# Shaping an antibody against an iron-sulfur cluster biosynthesis protein

The starting design is an antibody Fv modelled against an iron-sulfur cluster biosynthesis protein from Pseudonocardiaceae. All structures and binding effects here are computed predictions, with no experimental measurements behind them.

Target: MLTVTDAAAEAINALSEAEGKGENGGLRFAVHAESEEGATLAVSVAAEPTDGDEVVTGNQGAQVFLDPQAALYLSDKVLDVQPDEQGQLNFAVVDQG

Starting design: VH: QVQLVESGGVVVQPGGSLRLSCAASGFTFSDFDMHWVRQAPGKGLEWVSLISPDGDETHYSDSVKGRFTISRDNSKNSLYLQMNSLRTEDTALYYCAKLNVGLFINNADHAWGQGTLVTVSS VL: QSVLTQPPSASGTPGQRVTISCSGSSANIAFFHVNWYQHLPGTAPKLLIYSNDKRASGVPDRFSGSKSGTSASLAISGLQSEDEADYYCAALQHDLRLVFGGGTKLTVL

In silico complex, binder last:
Amino acid sequence: MLTVTDAAAEAINALSEAEGKGENGGLRFAVHAESEEGATLAVSVAAEPTDGDEVVTGNQGAQVFLDPQAALYLSDKVLDVQPDEQGQLNFAVVDQG
Amino acid sequence: QVQLVESGGVVVQPGGSLRLSCAASGFTFSDFDMHWVRQAPGKGLEWVSLISPDGDETHYSDSVKGRFTISRDNSKNSLYLQMNSLRTEDTALYYCAKLNVGLFINNADHAWGQGTLVTVSS
Amino acid sequence: QSVLTQPPSASGTPGQRVTISCSGSSANIAFFHVNWYQHLPGTAPKLLIYSNDKRASGVPDRFSGSKSGTSASLAISGLQSEDEADYYCAALQHDLRLVFGGGTKLTVL
Repeated sequence: MLTVTDAAAEAINALSEAEGKGENGGLRFAVHAESEEGATLAVSVAAEPTDGDEVVTGNQGAQVFLDPQAALYLSDKVLDVQPDEQGQLNFAVVDQG
Repeated sequence: QVQLVESGGVVVQPGGSLRLSCAASGFTFSDFDMHWVRQAPGKGLEWVSLISPDGDETHYSDSVKGRFTISRDNSKNSLYLQMNSLRTEDTALYYCAKLNVGLFINNADHAWGQGTLVTVSS
Repeated sequence: QSVLTQPPSASGTPGQRVTISCSGSSANIAFFHVNWYQHLPGTAPKLLIYSNDKRASGVPDRFSGSKSGTSASLAISGLQSEDEADYYCAALQHDLRLVFGGGTKLTVL
């Protein structure tokens, strides 16, 4: 199951508020395309899960919505936040270990 | 061998319309997103639009949204761009592209066409 | 404006190592994986690097890519005169928006 760090949870809540999705909004991952060359996941800010989504809850009520295929791709990953050169925090998907 | 060949670029007047075509071969066209990318004279590459493998999902850059329509015909291995309400800033070399961008890409057979030139001028 | 930022130019002499940076300007969801393209004027763009650090087929070992956080880098070691070209980074952003960097013109002195 995808793990969400405390820093990512705070960033998700801030992003949902900034995008006008409210306190129940979250970050949504869905498989957009699959082929022999791999998979492209779409990432968006959503106000609620779509039917069939797995909901991963982080601290402070932060939510990540995963379509069933995205949940498989992300099952061994960590959603984290890393600073850029300007000190802005950016989401990253990394291996758990 | 993956190959993309664009056609349809001509000189048109502002406010005019034009349809670009791209013929694909050498890969399972219906499995992939397809893209249009353009380059205005003296400028860098600008992403224009994408269409999903089945054609049901489309996305556009803000600069063309509402004016351009991407489409595909998987039975003909063809990609299209319908351009309406053309402006002088739409003048560019338009590339058809198979781009492998995303989170879990394990190989890349990548292709760009040679481009087709659209000139929008009075 | 949400763009990938590259230096507009870079230069080196034959045999040197040159790096070209690519930084996301969108702070939140940009930059999962980065591709690098070489563009020689009058030709189609060519894929060099995909998924941050994987060389496309036929690309020499002297091209390498890396990514740390929201910053990506293309390195060219053993610089050669035919490496003189424009170089672009690209990434998929949120809502399936694709972004190219502004491009870097590499001059071999």

Numbering is sequential along each chain. The heavy chain gathers around target His32 and the acidic loop from Ser35 to Gly38, and reaches toward the helix bearing Tyr73. The light chain lies against target strands around Val43 and Asn90.

## Arginine in place of heavy-chain Asn106 and Asp109, phenylalanine in place of light-chain His94

Problem: What happens when CDR-H3 gains positive charge and CDR-L3 becomes more hydrophobic?

Solution: The combination is predicted to stabilize the complex and becomes the current lead. Arg106 keeps asparagine's backbone pairing with target Glu37, adds hydrogen bonds to the backbone of Ser35 and Glu36, and touches Gly38. Arg109 removes a negative charge beside target Glu37 and rests against that residue. Phe94 presses on target Val43, which histidine only grazed. Both charge matching and hydrophobic contact may contribute, but no single change can take the credit.

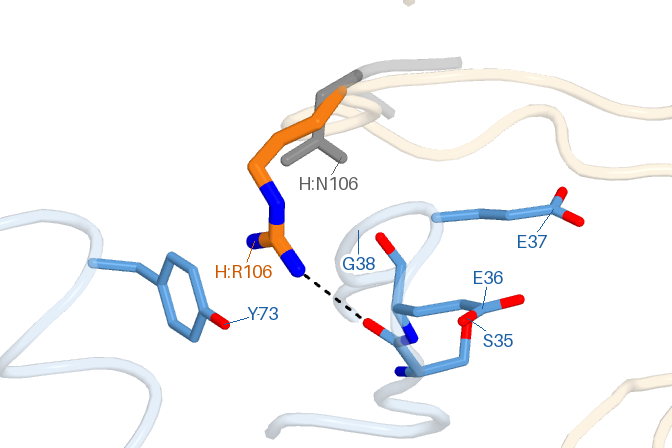
Arginine (orange) in place of heavy-chain Asn106 (gray), with target Ser35 to Gly38 and Tyr73 (blue). Dashes in these pictures mark polar contacts in a single prediction; a bond that most other predictions lack is treated as absent in the text.

## Histidine in place of light-chain Leu92

Problem: How does a polar ring fare at this CDR-L3 position?

Solution: It is predicted to be harmful, so leucine stays. Leucine brushes target Thr40 and Leu41, whereas histidine brushes only Thr40. Heavy-chain Arg109 also loses its contacts with target Glu37, suggesting an effect that spreads across the interface.

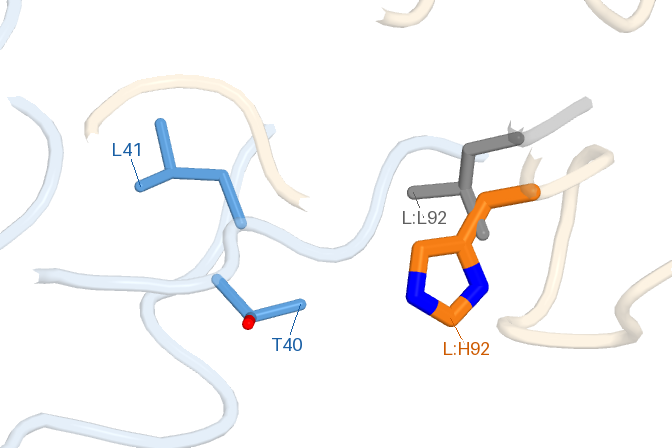
Histidine in place of light-chain Leu92, with target Thr40 and Leu41.

## Serine in place of light-chain Ala27

Problem: What does an added hydroxyl do in CDR-L1?

Solution: The change is predicted to be harmless but no clear gain, and the current lead stands. Neither residue holds a steady contact with the target, which probably explains the indifference.

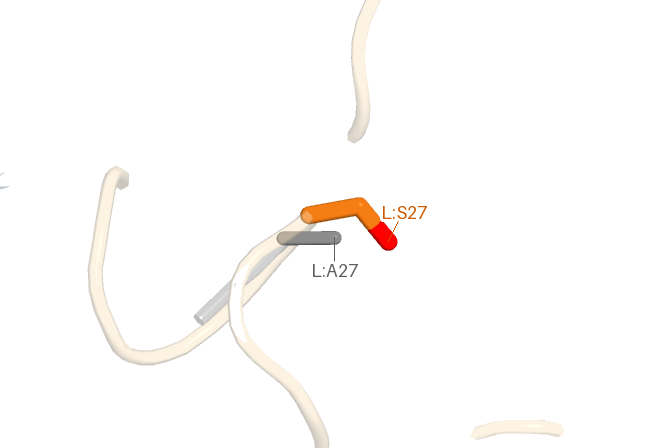
Serine in place of light-chain Ala27, with no target residue near enough to draw.

## Isoleucine in place of heavy-chain Pro53

Problem: What follows when CDR-H2 trades a ring for a branched side chain?

Solution: This variant is predicted to destabilize the complex and is set aside. Proline sits against target Ala33, while isoleucine only skims His32 and Ala33. Light-chain Ser26 also lets go of target Leu89 and Asn90. Proline's rigidity may help shape the loop.

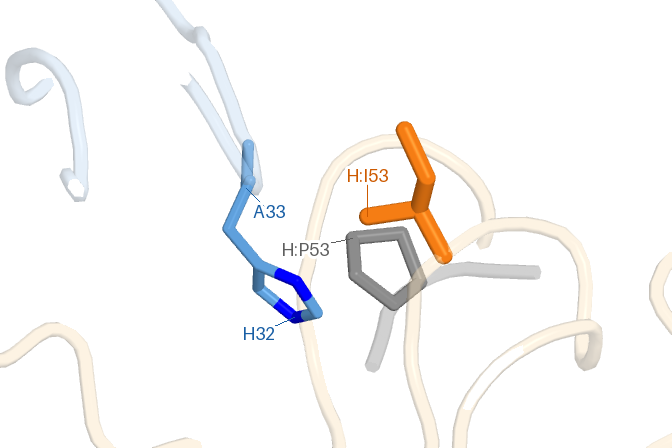
Isoleucine in place of heavy-chain Pro53, with target His32 and Ala33.

## Serine in place of heavy-chain Asp33

Problem: How does a small neutral residue compare with an acid in CDR-H1?

Solution: Serine is predicted to be helpful and joins the current lead. It keeps the hydrogen bond to target His32, though not aspartate's packing there. Light-chain Phe94 gains contact with target Leu27, while light-chain Ser26 and Phe31 lose hydrogen bonds to the target backbone. The contacts alone do not explain the gain; shedding negative charge near an acidic loop might.

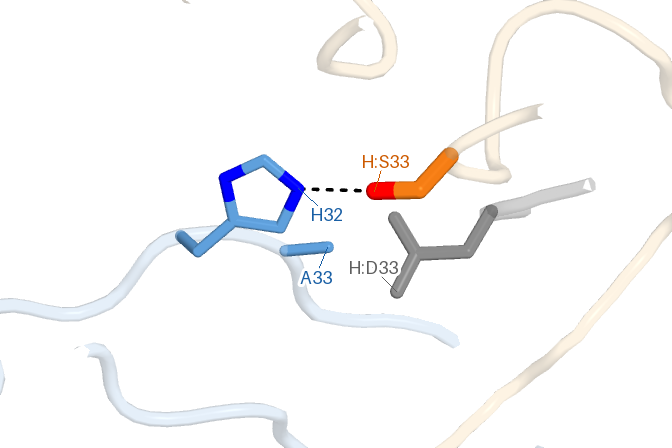
Serine in place of heavy-chain Asp33, with target His32 and Ala33.

## Leucine in place of heavy-chain Asn107

Problem: What if a CDR-H3 amide becomes a hydrocarbon of similar size?

Solution: The change is predicted to be very harmful and is dropped. Asparagine pairs its backbone with that of target Glu37, but with leucine the antibody cannot be placed reliably. The polar side chain may support the loop shape behind that pairing.

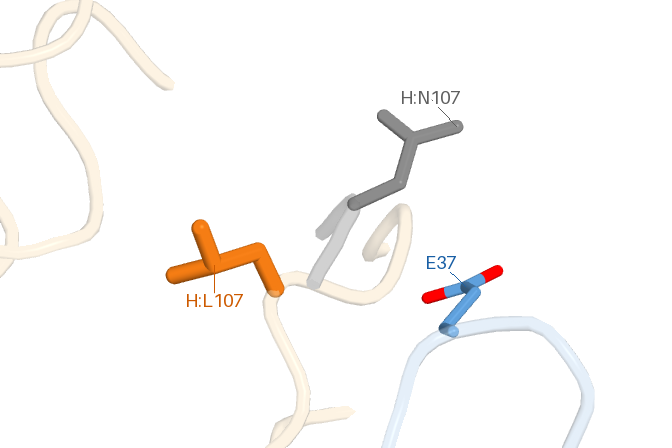
Leucine in place of heavy-chain Asn107, overlaid on the earlier design's pose, with target Glu37.

## Valine and isoleucine in place of heavy-chain Ile105 and Arg106, tyrosine in place of light-chain Phe94

Problem: How do these CDR-H3 and CDR-L3 changes act together?

Solution: They are predicted to destabilize the complex greatly, and none is kept. In the current lead, Ile105 skims target residues 37 to 40, Arg106 hydrogen-bonds to the acidic loop's backbone, and Phe94 meets target Leu27 and Val43. The variant has no trustworthy binding geometry. Losing arginine is a plausible cause, but the changes cannot be separated.

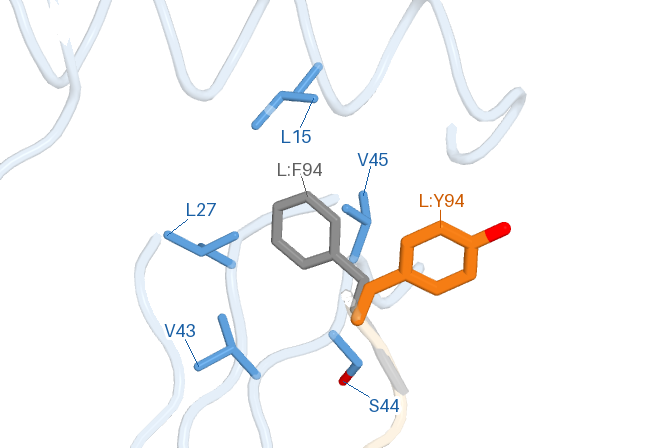
Tyrosine in place of light-chain Phe94, overlaid on the earlier design's pose, with target Leu15, Leu27 and Val43 to Val45.

## Methionine in place of heavy-chain Phe104

Problem: How does a flexible chain compare with an aromatic ring in CDR-H3?

Solution: Methionine is predicted to be harmful, so the ring stays. Phenylalanine nestles among target Leu41, Tyr73, Leu74 and Lys77. Methionine keeps the backbone bond to target Ala39 and touches Ala39, Leu41 and Tyr73, but loses Leu74 and Lys77, apparently filling the site less fully.

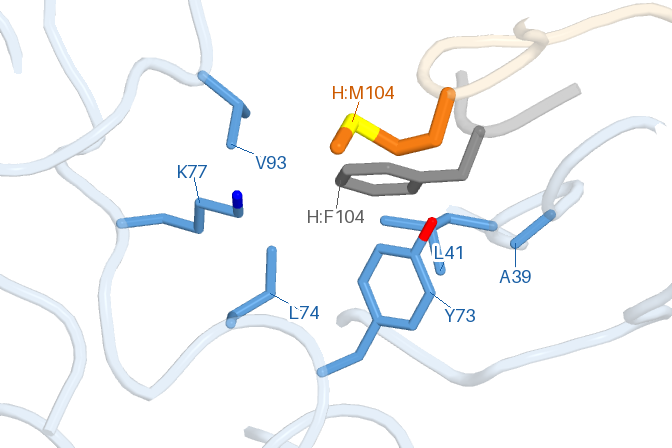
Methionine in place of heavy-chain Phe104, with target Ala39, Leu41, Tyr73, Leu74 and Lys77.

## Leucine in place of heavy-chain Phe104

Problem: What about a branched hydrocarbon at the same position?

Solution: Leucine is predicted to destabilize the complex and is not adopted. It retains the bond to target Ala39 and contact with Leu41 and Tyr73, yet also misses Leu74 and Lys77. Hydrophobicity seems insufficient without the ring's reach.

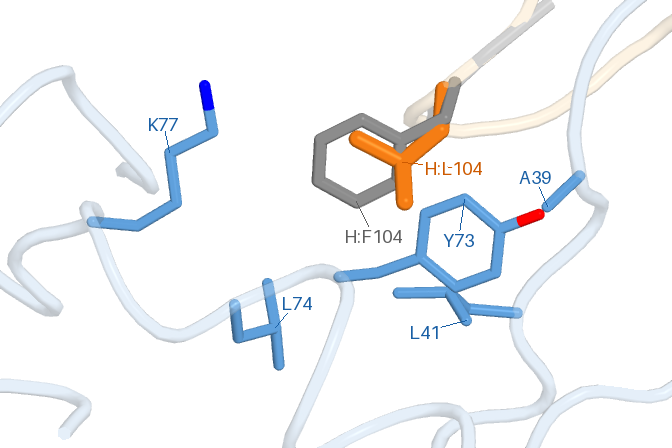
Leucine in place of heavy-chain Phe104, with target Ala39, Leu41, Tyr73, Leu74 and Lys77.

## Asparagine in place of heavy-chain Leu50 and light-chain Leu96, lysine in place of light-chain Phe94

Problem: What comes of making these hydrophobic positions polar?

Solution: The set is predicted to be severely harmful and is discarded. Leu50 grazed target His32, Phe94 lay against target Leu27 and Val43, and Leu96 against target His32 and Ala42. No dependable arrangement emerges afterward. Burying polar groups may be costly, though no individual change can be blamed.

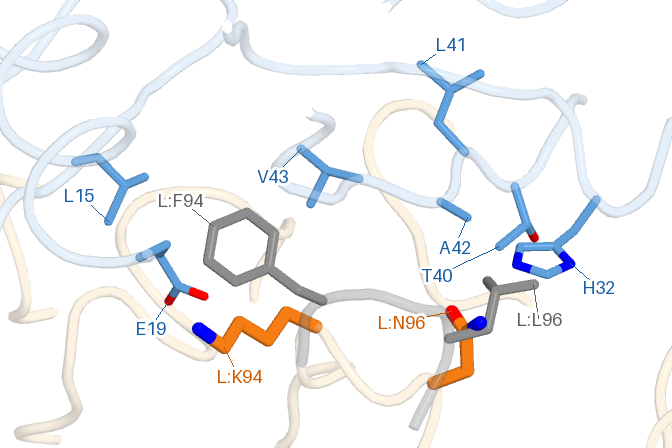
Lysine and asparagine in place of light-chain Phe94 and Leu96, with target residues including Leu15, His32, Ala42 and Val43.

## Asparagine in place of heavy-chain Phe104

Problem: How does a short amide fare at this CDR-H3 position?

Solution: It is predicted to destabilize the complex sharply, and phenylalanine remains. The variant's placement is too uncertain to read contacts from. Asparagine probably lacks both the ring's reach and the nonpolar surface that methionine and leucine still offered target Leu41 and Tyr73.

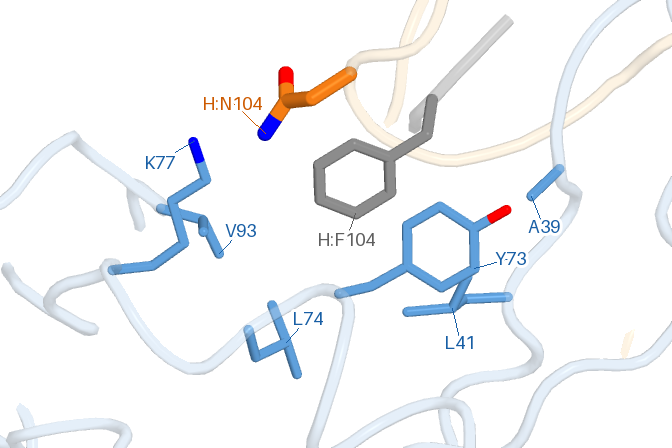
Asparagine in place of heavy-chain Phe104, overlaid on the earlier design's pose, with target Leu41, Tyr73, Leu74 and Lys77.

## Proline in place of heavy-chain Ile105

Problem: What does stiffening the CDR-H3 backbone do?

Solution: Proline is predicted to be harmful here and is left out. Isoleucine lightly touches target Glu37 through Thr40, while proline reaches only Glu37 and Gly38. Heavy-chain Asn100 gains a hydrogen bond to the backbone of target Glu37, but heavy-chain Val101 loses its bond to target Thr40, suggesting a shifted loop.

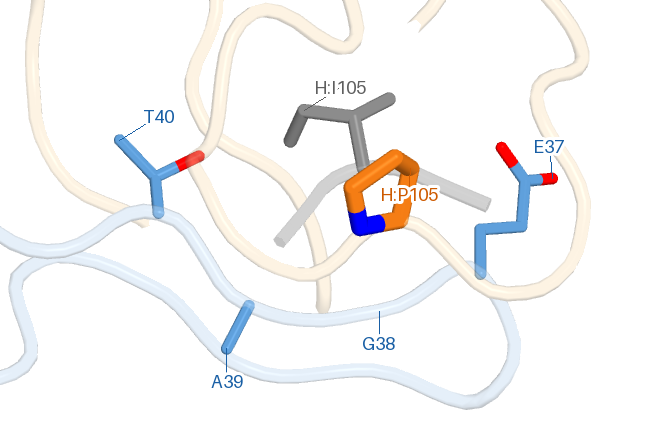
Proline in place of heavy-chain Ile105, with target Glu37 to Thr40.

## Arginine and isoleucine in place of heavy-chain Ser33 and Leu50, valine in place of light-chain Phe32

Problem: What results from changing CDR-H1, CDR-H2 and CDR-L1 at once?

Solution: This trio is predicted to be highly harmful, leaving the current lead intact. Ser33 hydrogen-bonded to target His32, Leu50 brushed it, and Phe32 leaned on target Val43. The variant finds no convincing placement. Arginine may crowd the histidine, but its effect is not isolated.

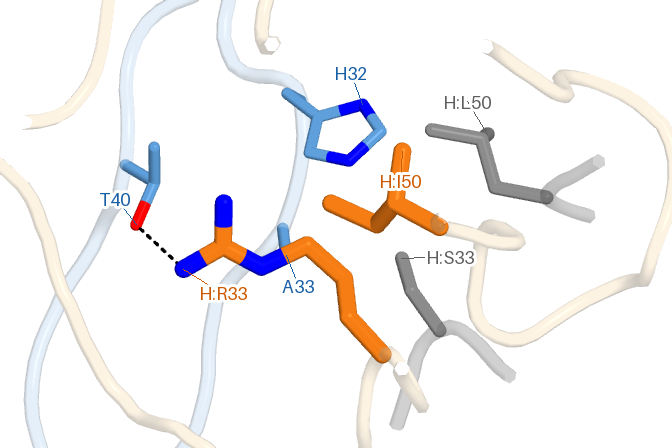
Arginine and isoleucine in place of heavy-chain Ser33 and Leu50, with target His32, Ala33 and Thr40.

## Serine in place of light-chain Phe94

Problem: What happens with a small polar residue at this CDR-L3 position?

Solution: The change is predicted to destabilize the complex and is not carried forward. Phenylalanine covers target Leu27 and Val43, whereas serine scarcely reaches Val43. Because this change comes alone, it supports a contribution from the ring itself.

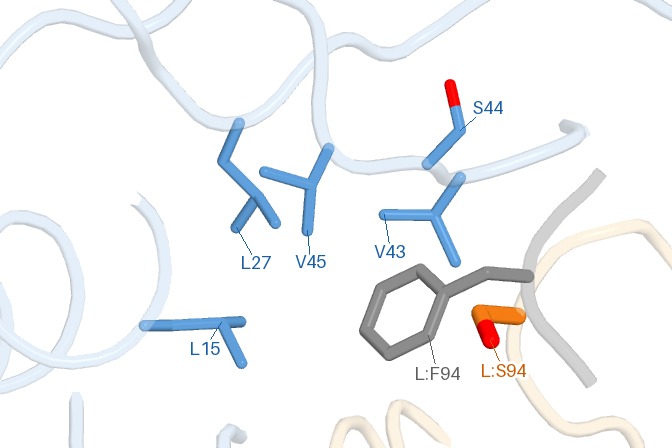
Serine in place of light-chain Phe94, with target Leu15, Leu27 and Val43 to Val45.

## Methionine in place of light-chain Phe32

Problem: How does a flexible chain compare with an aromatic ring in CDR-L1?

Solution: Methionine is predicted to stabilize the complex and enters the current lead. Phenylalanine touched target Val43, yet methionine has no lasting target contact. Elsewhere, heavy-chain Leu103 meets target Phe29, light-chain Ser26 bonds to the backbone of target Leu89, and light-chain Phe31 trades target Leu27 for Ala92. Heavy-chain Arg106 loses its bond to target Glu36, and light-chain Ala30 leaves target Asn90. The benefit is probably indirect, through neighbours resettling.

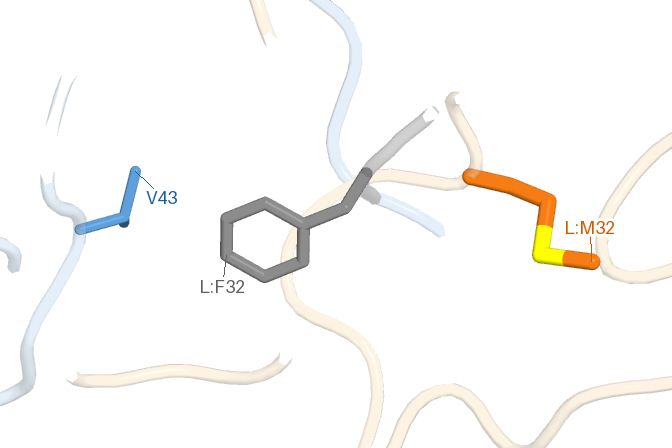
Methionine in place of light-chain Phe32, with target Val43.

## Serine in place of light-chain Leu92

Problem: What does a shorter, polar side chain do here in CDR-L3?

Solution: Serine is predicted to be very harmful, so leucine is retained. The faint contacts with target Thr40 and Leu41 vanish. So do the links from heavy-chain Leu103 to target Phe29 and from light-chain Ser26 and Asp95 to target Leu89 and Val43. New heavy-chain contacts with target His32 and Ser35 do not compensate. Given histidine's result too, leucine may brace the surrounding loops.

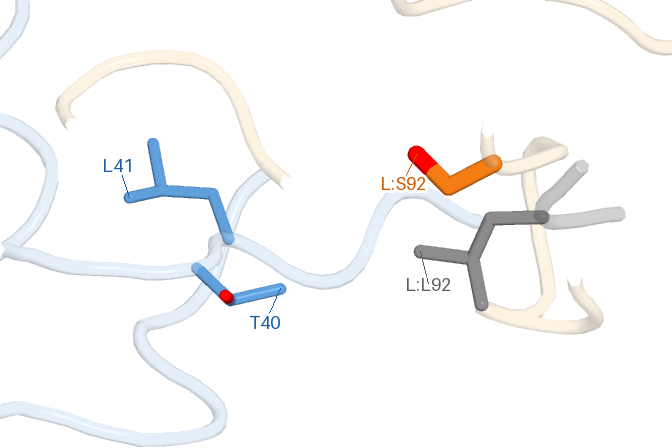
Serine in place of light-chain Leu92, with target Thr40 and Leu41.

## The resulting design and what the target wants

The best design overall carries heavy-chain Ser33, Arg106 and Arg109 with light-chain Met32 and Phe94. It is predicted to form a far more stable complex than the starting design, with moderate confidence in the modelled interface.

Final design: VH: QVQLVESGGVVVQPGGSLRLSCAASGFTFSDFSMHWVRQAPGKGLEWVSLISPDGDETHYSDSVKGRFTISRDNSKNSLYLQMNSLRTEDTALYYCAKLNVGLFIRNARHAWGQGTLVTVSS VL: QSVLTQPPSASGTPGQRVTISCSGSSANIAFMHVNWYQHLPGTAPKLLIYSNDKRASGVPDRFSGSKSGTSASLAISGLQSEDEADYYCAALQFDLRLVFGGGTKLTVL

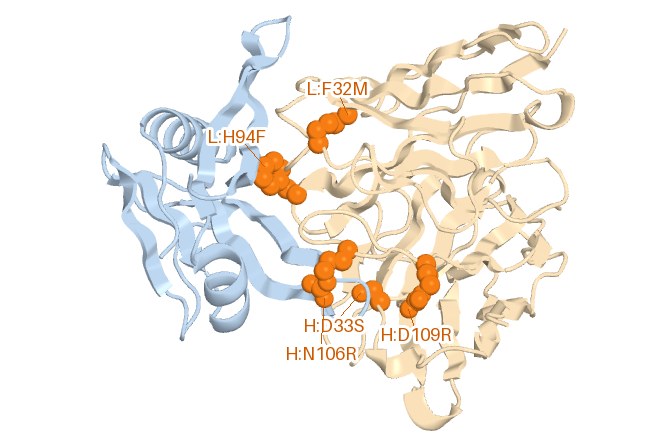
The final complex, with the target pale blue, the antibody pale orange and side chains that differ from the start as orange spheres.

At the target's acidic loop, the predictions favor positive charge and backbone pairing. Heavy-chain Lys98 and Arg109 form salt bridges there, while Asn100, Arg106 and Asn107 hydrogen-bond to target Glu37. Beside target His32, they prefer small, neutral serine to aspartate at heavy-chain position 33.

On the nonpolar patches they favor aromatic rings: heavy-chain Phe104 against target Leu41, Tyr73, Leu74 and Lys77, and light-chain Phe94 around target Val43. Light-chain Phe31 also spreads across the target's strands, although it is never varied.

The predictions discourage smaller or polar replacements for Phe104 and Phe94, proline at heavy-chain position 105 and leucine at 107. They also favor heavy-chain Pro53 and light-chain Leu92 and Met32, so a residue with little direct contact should not be assumed free to change.